Designing a minibinder against Enterococcus columbae serine acetyltransferase

The binder covers an exposed strand edge of serine acetyltransferase from Enterococcus columbae, along with the largely hydrophobic loops beside it. In the 84-residue starting design, the first strand pairs with that edge while the first helix lies across the neighboring side chains. All structures here are computer models, and the effects on binding are predicted from them, not measured.

Target sequence: MTLIQKVQLLLYKGLNNYYNRILHGIEIPLCTEIGVGLRLVHMNGIVINKDALIGENFTIFQQVTIGAVQGKAGAPIIGDNVYIGAGAKILGNIKVGNNVKIGANTVVTKDVLDGVTVVGINQIL

Starting binder: PSEKEGMRVFLMWYMSFVYFYPDADVEATLLRNPKSGKLYVDVEIDEETKEKLRNDPELFNFFYENFGRAFGMSEEEFRDLLLR

Backbone model:
Amino acid sequence: MTLIQKVQLLLYKGLNNYYNRILHGIEIPLCTEIGVGLRLVHMNGIVINKDALIGENFTIFQQVTIGAVQGKAGAPIIGDNVYIGAGAKILGNIKVGNNVKIGANTVVTKDVLDGVTVVGINQIL
Amino acid sequence: PSEKEGMRVFLMWYMSFVYFYPDADVEATLLRNPKSGKLYVDVEIDEETKEKLRNDPELFNFFYENFGRAFGMSEEEFRDLLLR
């Protein structure tokens, strides 16, 4: 192991959360309640609020935010078997049901019923 | 490990892996065997990153000792997980 790698390992043990936020834009507090079956795909830019509740078999892509709204209480509650496409934003004190699919770059600010797919639609002008 | 401890170890491993290999194309899933209830991990890593790790046995051993062992894996099972 090189000296650089030894220093990096030391920083990992002491400052891992800070360095992942700065270098890769990753913020997943270890206290976040996430069910087994979590599938992480291209973890860059994934941000999850500590108060989010996430069920089992959750799939999440890069650049996804699961967050609170500044100045308002509560964070998203997400059910089982949910798929969140790259760049999607799930915001506020909302409920996302079971077996939901959220398409890439979709902004979700209202409750989503079980089994629903939410997507953006390409429009050629 | 318990579900909370397993999730914590899984997230720490994945974040540390991305720290050392920031350009890696990596996908990881924390799973539970439905019969035994034991937690295990499935990982997919791009071939370029696998080759880098094959050439860094000290970093491989760091990942094994701090993460692979926590899931009850042998060194060979962990090598197959990451490098096969």

Each mutant is made from, and compared with, the best design so far, called the parent.

What does F20N+D56T do, given that binder F20 rests against target L9 and binder D56 hydrogen-bonds to target Q5? The mutant comes out far behind in the prediction, with no reliable placement on the target. Losing the aromatic ring or the carboxylate could be responsible, but their effects cannot be separated.

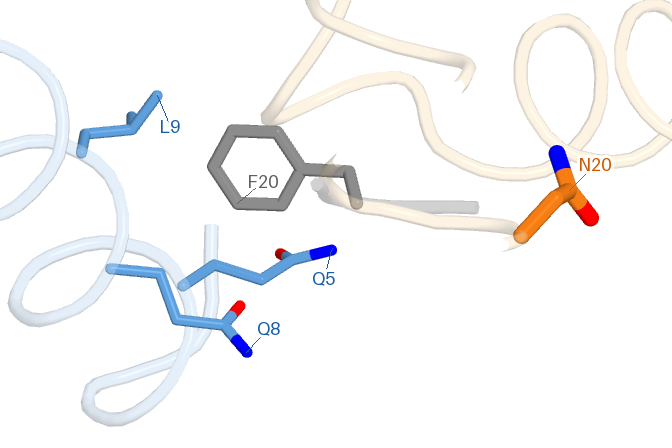
F20N near target Q5, Q8 and L9, with the old side chain gray, the new one orange and target residues blue. Only one of the repeated predictions is pictured each time, with dashes for its possible hydrogen bonds; the discussion ignores those that don't recur across predictions.

How does M15Q+Y19K fare? In the binder's first helix, M15 touches target N20, I26 and M43, and Y19 touches target Q8, Y19 and L23. The modelled interface improves, and this mutant becomes the parent. Q15 stays against target I26 and M43 and adds hydrogen bonds to the backbone of target E27 and I28, while K19 only grazes target G25. Binder M12, V18 and F20 lose contacts with target Y12, H24 and L9, respectively. An amide satisfying exposed backbone is a plausible gain, though neither mutation is tested alone.

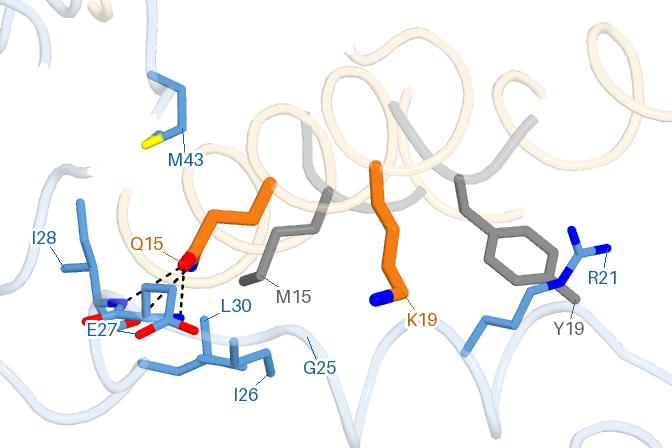
M15Q+Y19K with nearby target residues, including G25, I26, E27, I28 and M43.

Can L59M matter, when binder L59 sits in the third helix without any lasting target contact? It is predicted to be helpful and is carried forward. The binder settles into a different position, yet M59 makes no consistent contact either, so the contacts do not explain the gain.

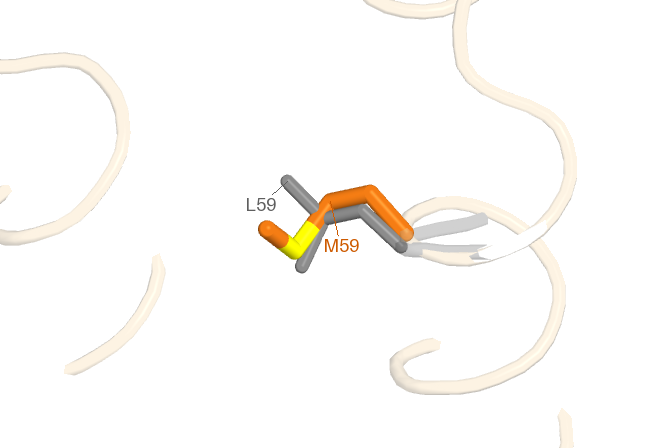
L59M, with no target residue close enough to be drawn.

What happens with Y14N? Binder Y14, in the first helix, lies against target L40 and M43 and hydrogen-bonds to the backbone of target H42. The modelled interface deteriorates sharply, and no convincing complex emerges. A short, polar asparagine is probably a poor cover for this hydrophobic patch.

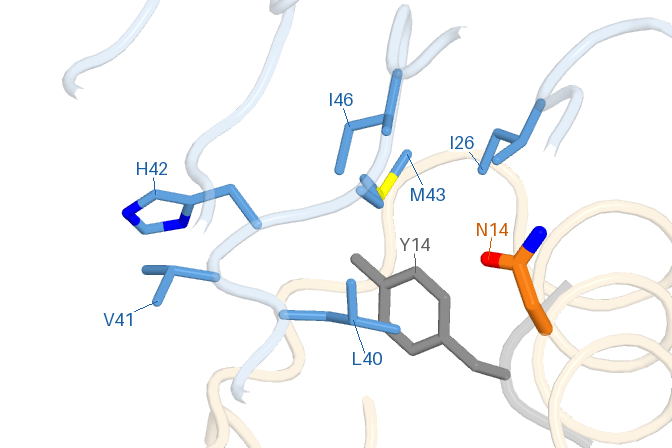
Y14N beside target I26, L40, H42 and M43.

What about A28M, where binder A28 pairs its backbone with that of target L40? It is predicted to be harmless but no real help, so the parent stays. M28 keeps the pairing, and as the binder repositions, its F20 reaches target Q5 and L9. This strand position seems to work through its backbone, leaving some freedom in the side chain.

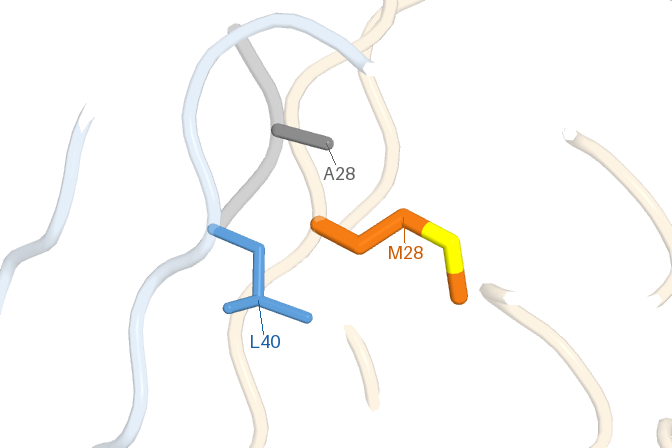
A28M next to target L40.

How is L11V received, with binder L11 reaching from the first helix to target I28? It comes out far behind in the prediction and cannot be placed with confidence. Valine is hydrophobic too, so leucine's particular reach and shape probably matter. Valine's branching near the backbone also suits a helix less well.

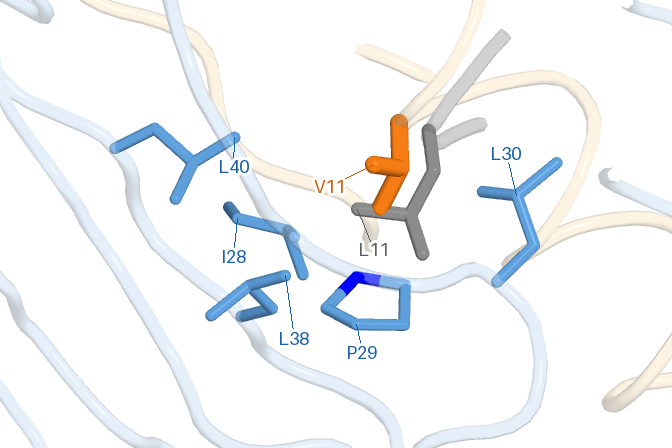
L11V among target I28, P29, L30, L38 and L40.

What follows from M7R, which replaces a first-helix methionine nestled against target I34 and L38? The mutation is predicted to be harmful. R7 still touches target I34, forms a salt bridge with target E33 and hydrogen-bonds to the backbone of target T32 and I34, but it leaves L38. The binder also moves, losing the contact between its E27 and target R39 and the salt bridge between its R32 and target E56. The new polar bonds apparently do not repay these losses.

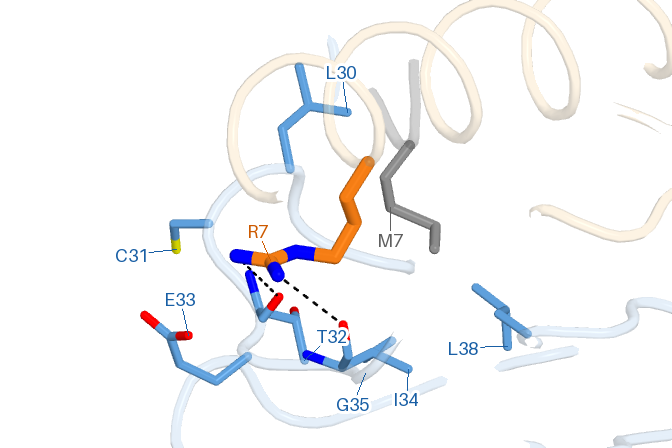
M7R with target residues including T32, E33, I34 and L38.

And V18A, where binder V18 in the first helix leans on target M43? This mutant comes out far ahead in the prediction and becomes the parent. A18 still touches target M43, and the binder shifts so that its F17 and V26 meet that methionine too, although binder E27 lies less closely against target R39. The smaller, helix-friendly alanine may let the binder close around M43.

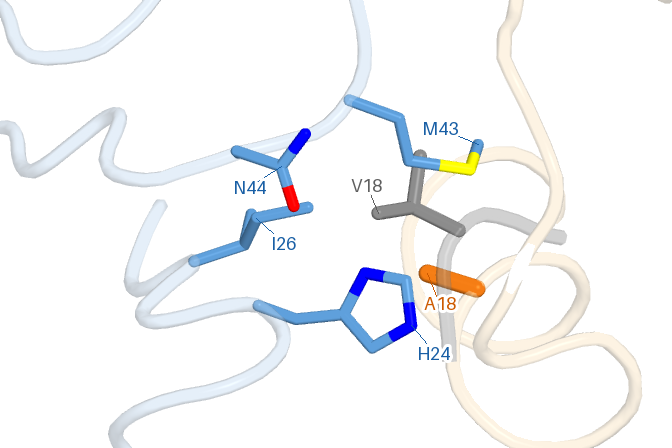
V18A near target H24, I26, M43 and N44.

What does Y14I+L30F bring? Binder Y14 now touches target I26, L40 and M43 and bonds to the H42 backbone, while binder L30, in the first strand, pairs with the backbone of target G37 and L38. The prediction is essentially unchanged, and the parent is kept. I14 touches only target M43, whereas F30 preserves the pairing and adds contact with target V36. In the shifted complex, binder E3 leaves target V36, and binder F17 and A18 leave M43. Gains and losses may roughly cancel.

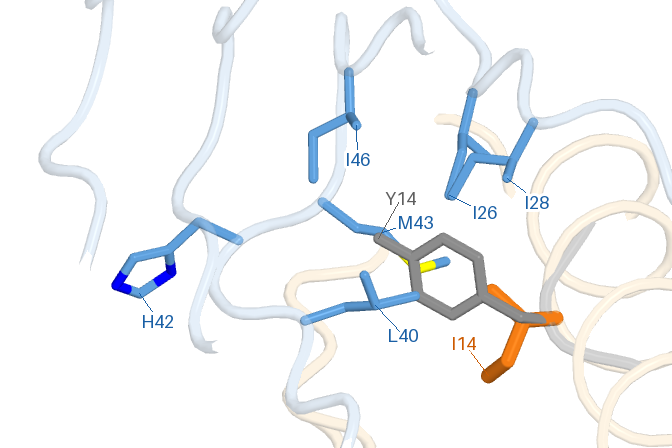
Y14I with target residues including I26, L40, H42 and M43.

How does L11W+R32I turn out? Binder L11 contacts target I28, and binder R32, in the first strand, lies on target V36 and forms a salt bridge with target E56. The pair is predicted to be very harmful, with no dependable bound arrangement. Tryptophan may crowd the helix face, and isoleucine cannot make the salt bridge, but either could be the cause.

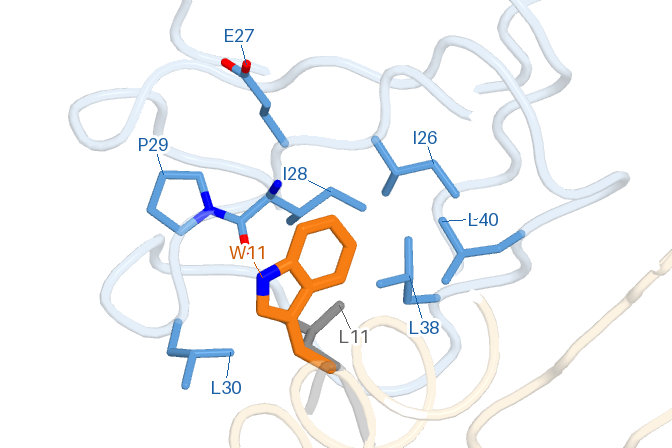
L11W among target residues including I26, I28, L30, L38 and L40.

What of Y14T+E27M? Binder Y14 covers the patch around target L40 and M43, and binder E27 forms a salt bridge with target R39 while touching V41. The modelled interface deteriorates. T14 retains target L40 and M43 but gives up I26 and the H42 bond, and M27 touches target R39 and V41 without a charge to offer. The binder shifts, its L11 gaining target L30 while its F17 and A18 lose M43. Reduced hydrophobic cover and the missing charge pair are both possible explanations.

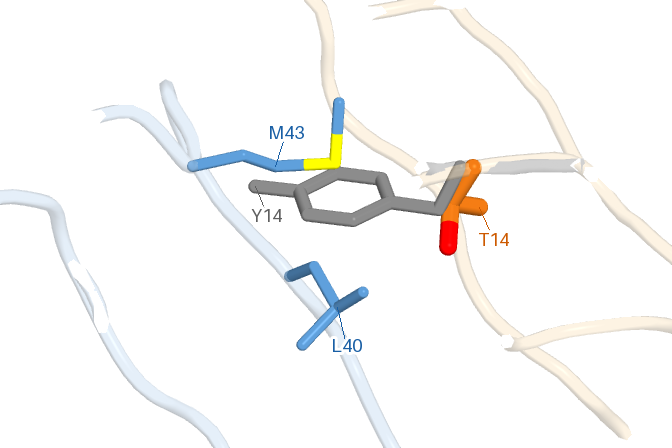
Y14T beside target L40 and M43.

What does Y14I do alone, replacing the tyrosine that meets target I26, L40, M43 and the H42 backbone? It comes out level with the parent in the prediction and is not adopted. I14 holds target L40 and M43 without the hydrogen bond, while binder F10 loses target L40 and binder F17 and A18 lose M43. Set beside asparagine, this suggests that hydrophobic bulk matters more here than tyrosine's hydroxyl.

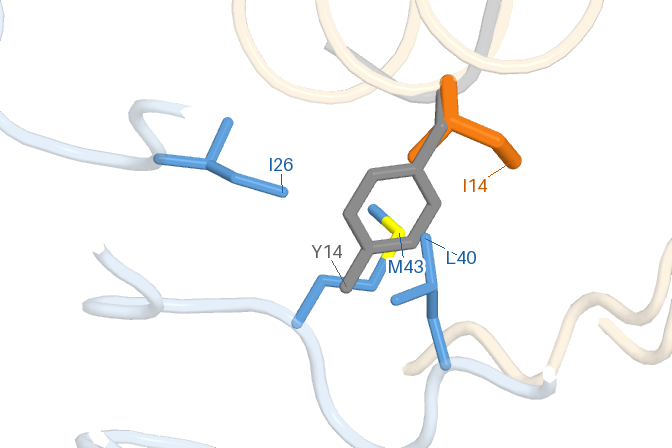
Y14I near target I26, L40 and M43.

Where does E3M+L11M land? Binder E3, early in the first helix, touches target V36 close to the like-charged target E56, and binder L11 meets target I28. The mutant falls far behind in the prediction. M3 touches target G35 and V36, and M11 reaches target I28, L30 and L40, while the binder moves and its L39 loses target V36. With a possible repulsion removed and contacts added, the interface offers no clear explanation. The result fits a preference for leucine at binder position 11, without isolating it.

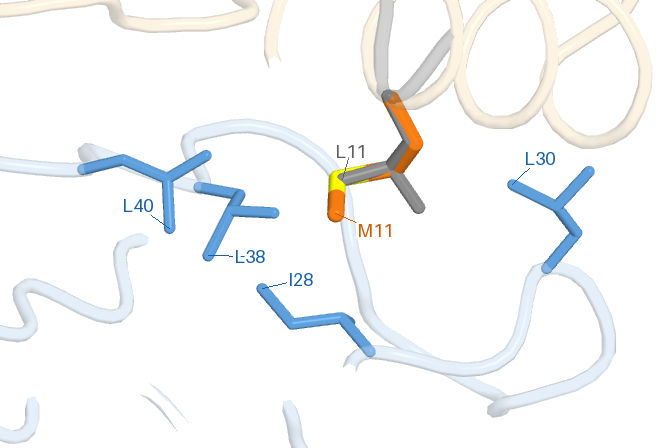
L11M among target I28, L30, L38 and L40.

What does L30F do by itself, at the binder position that pairs with target G37 and L38? The modelled interface deteriorates severely, leaving no trustworthy placement. The same mutation is tolerated alongside Y14I, so phenylalanine is not simply too large for this site. Its effect seems to depend on the rest of the binder, in a way the contacts do not reveal.

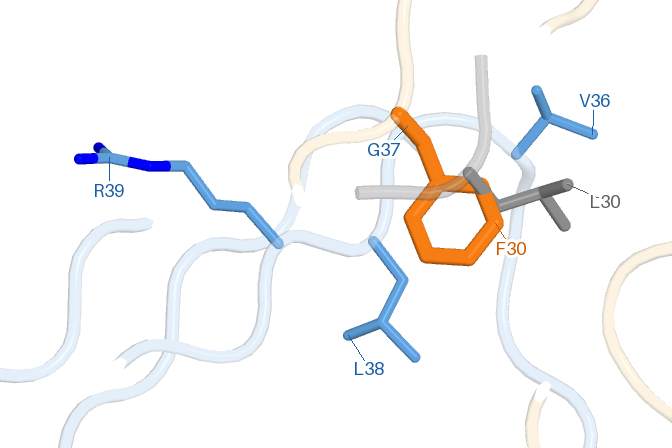
L30F alongside target V36, G37, L38 and R39.

What comes of A24S, in a binder loop where the alanine just brushes target M43? It is predicted to be harmful. S24 brushes M43 in the same way, and binder F20 gains contact with target Q5 and Q8, as does binder E27 with target R39. These contacts do not account for the decline.

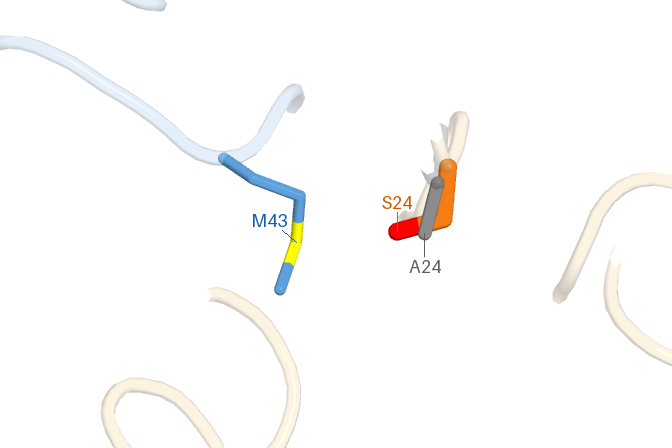
A24S near target M43.

How does Y14Q+V26D compare? Binder Y14 spans target I26, L40 and M43 and bonds to the H42 backbone, while binder V26, in the first strand, pairs with target H42 and touches M43. The mutant comes out far behind in the prediction, with no credible docked structure. Both mutations put polar groups beside target M43, where burying them is probably costly, though neither can be singled out.

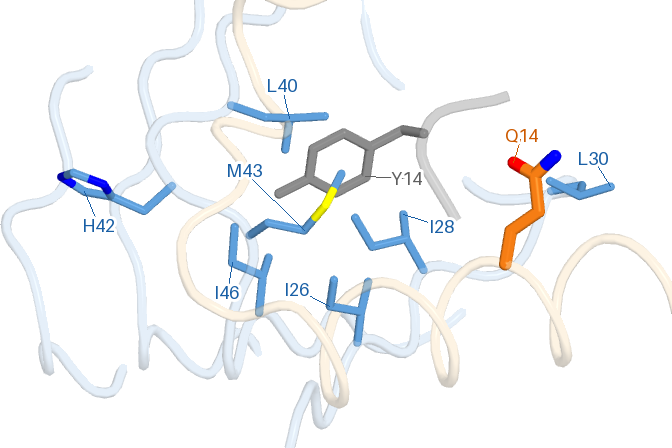
Y14Q with target residues including I26, L40, H42 and M43.

The best design carries M15Q+V18A+Y19K+L59M. It comes out far ahead of the starting design in the prediction, and its interface is modelled with confidence.

Final binder: PSEKEGMRVFLMWYQSFAKFYPDADVEATLLRNPKSGKLYVDVEIDEETKEKLRNDPEMFNFFYENFGRAFGMSEEEFRDLLLR

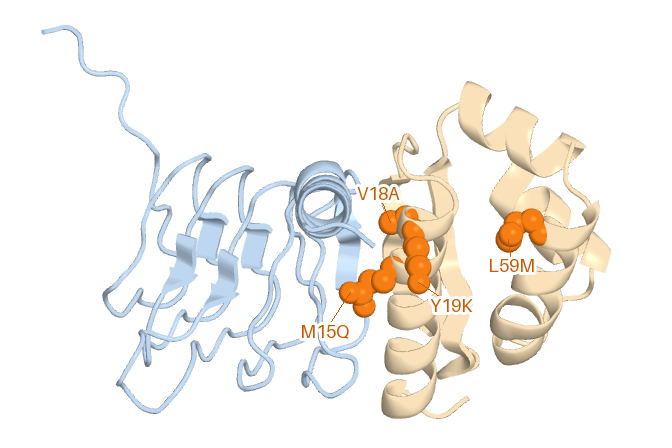
The final complex, with the target pale blue, the binder pale orange and side chains that differ from the start as orange spheres.

What, then, does this target want? The predictions favor a binder strand whose positions 26, 28 and 30 pair with the backbone of target H42, L40, L38 and G37, flanked by binder E27 and R32 opposite target R39 and E56. Beside it they favor a hydrophobic helix face: methionine at binder position 7 against target I34 and L38, leucine at 11 against I28, and tyrosine or isoleucine at 14 against L40 and M43. A small alanine at binder position 18 gives a large predicted gain, with binder F17 and V26 joining it around target M43. Glutamine at binder position 15, bonding to the target's loop backbone, is favored together with lysine at 19, and methionine at 59 helps for reasons that remain unclear.

The predictions argue against polar replacements at binder positions 14 and 24, arginine at 7, departures from leucine at 11, and phenylalanine at 30 on its own. The case against changing binder E27, R32 or V26 is less certain, since each is altered only in combination.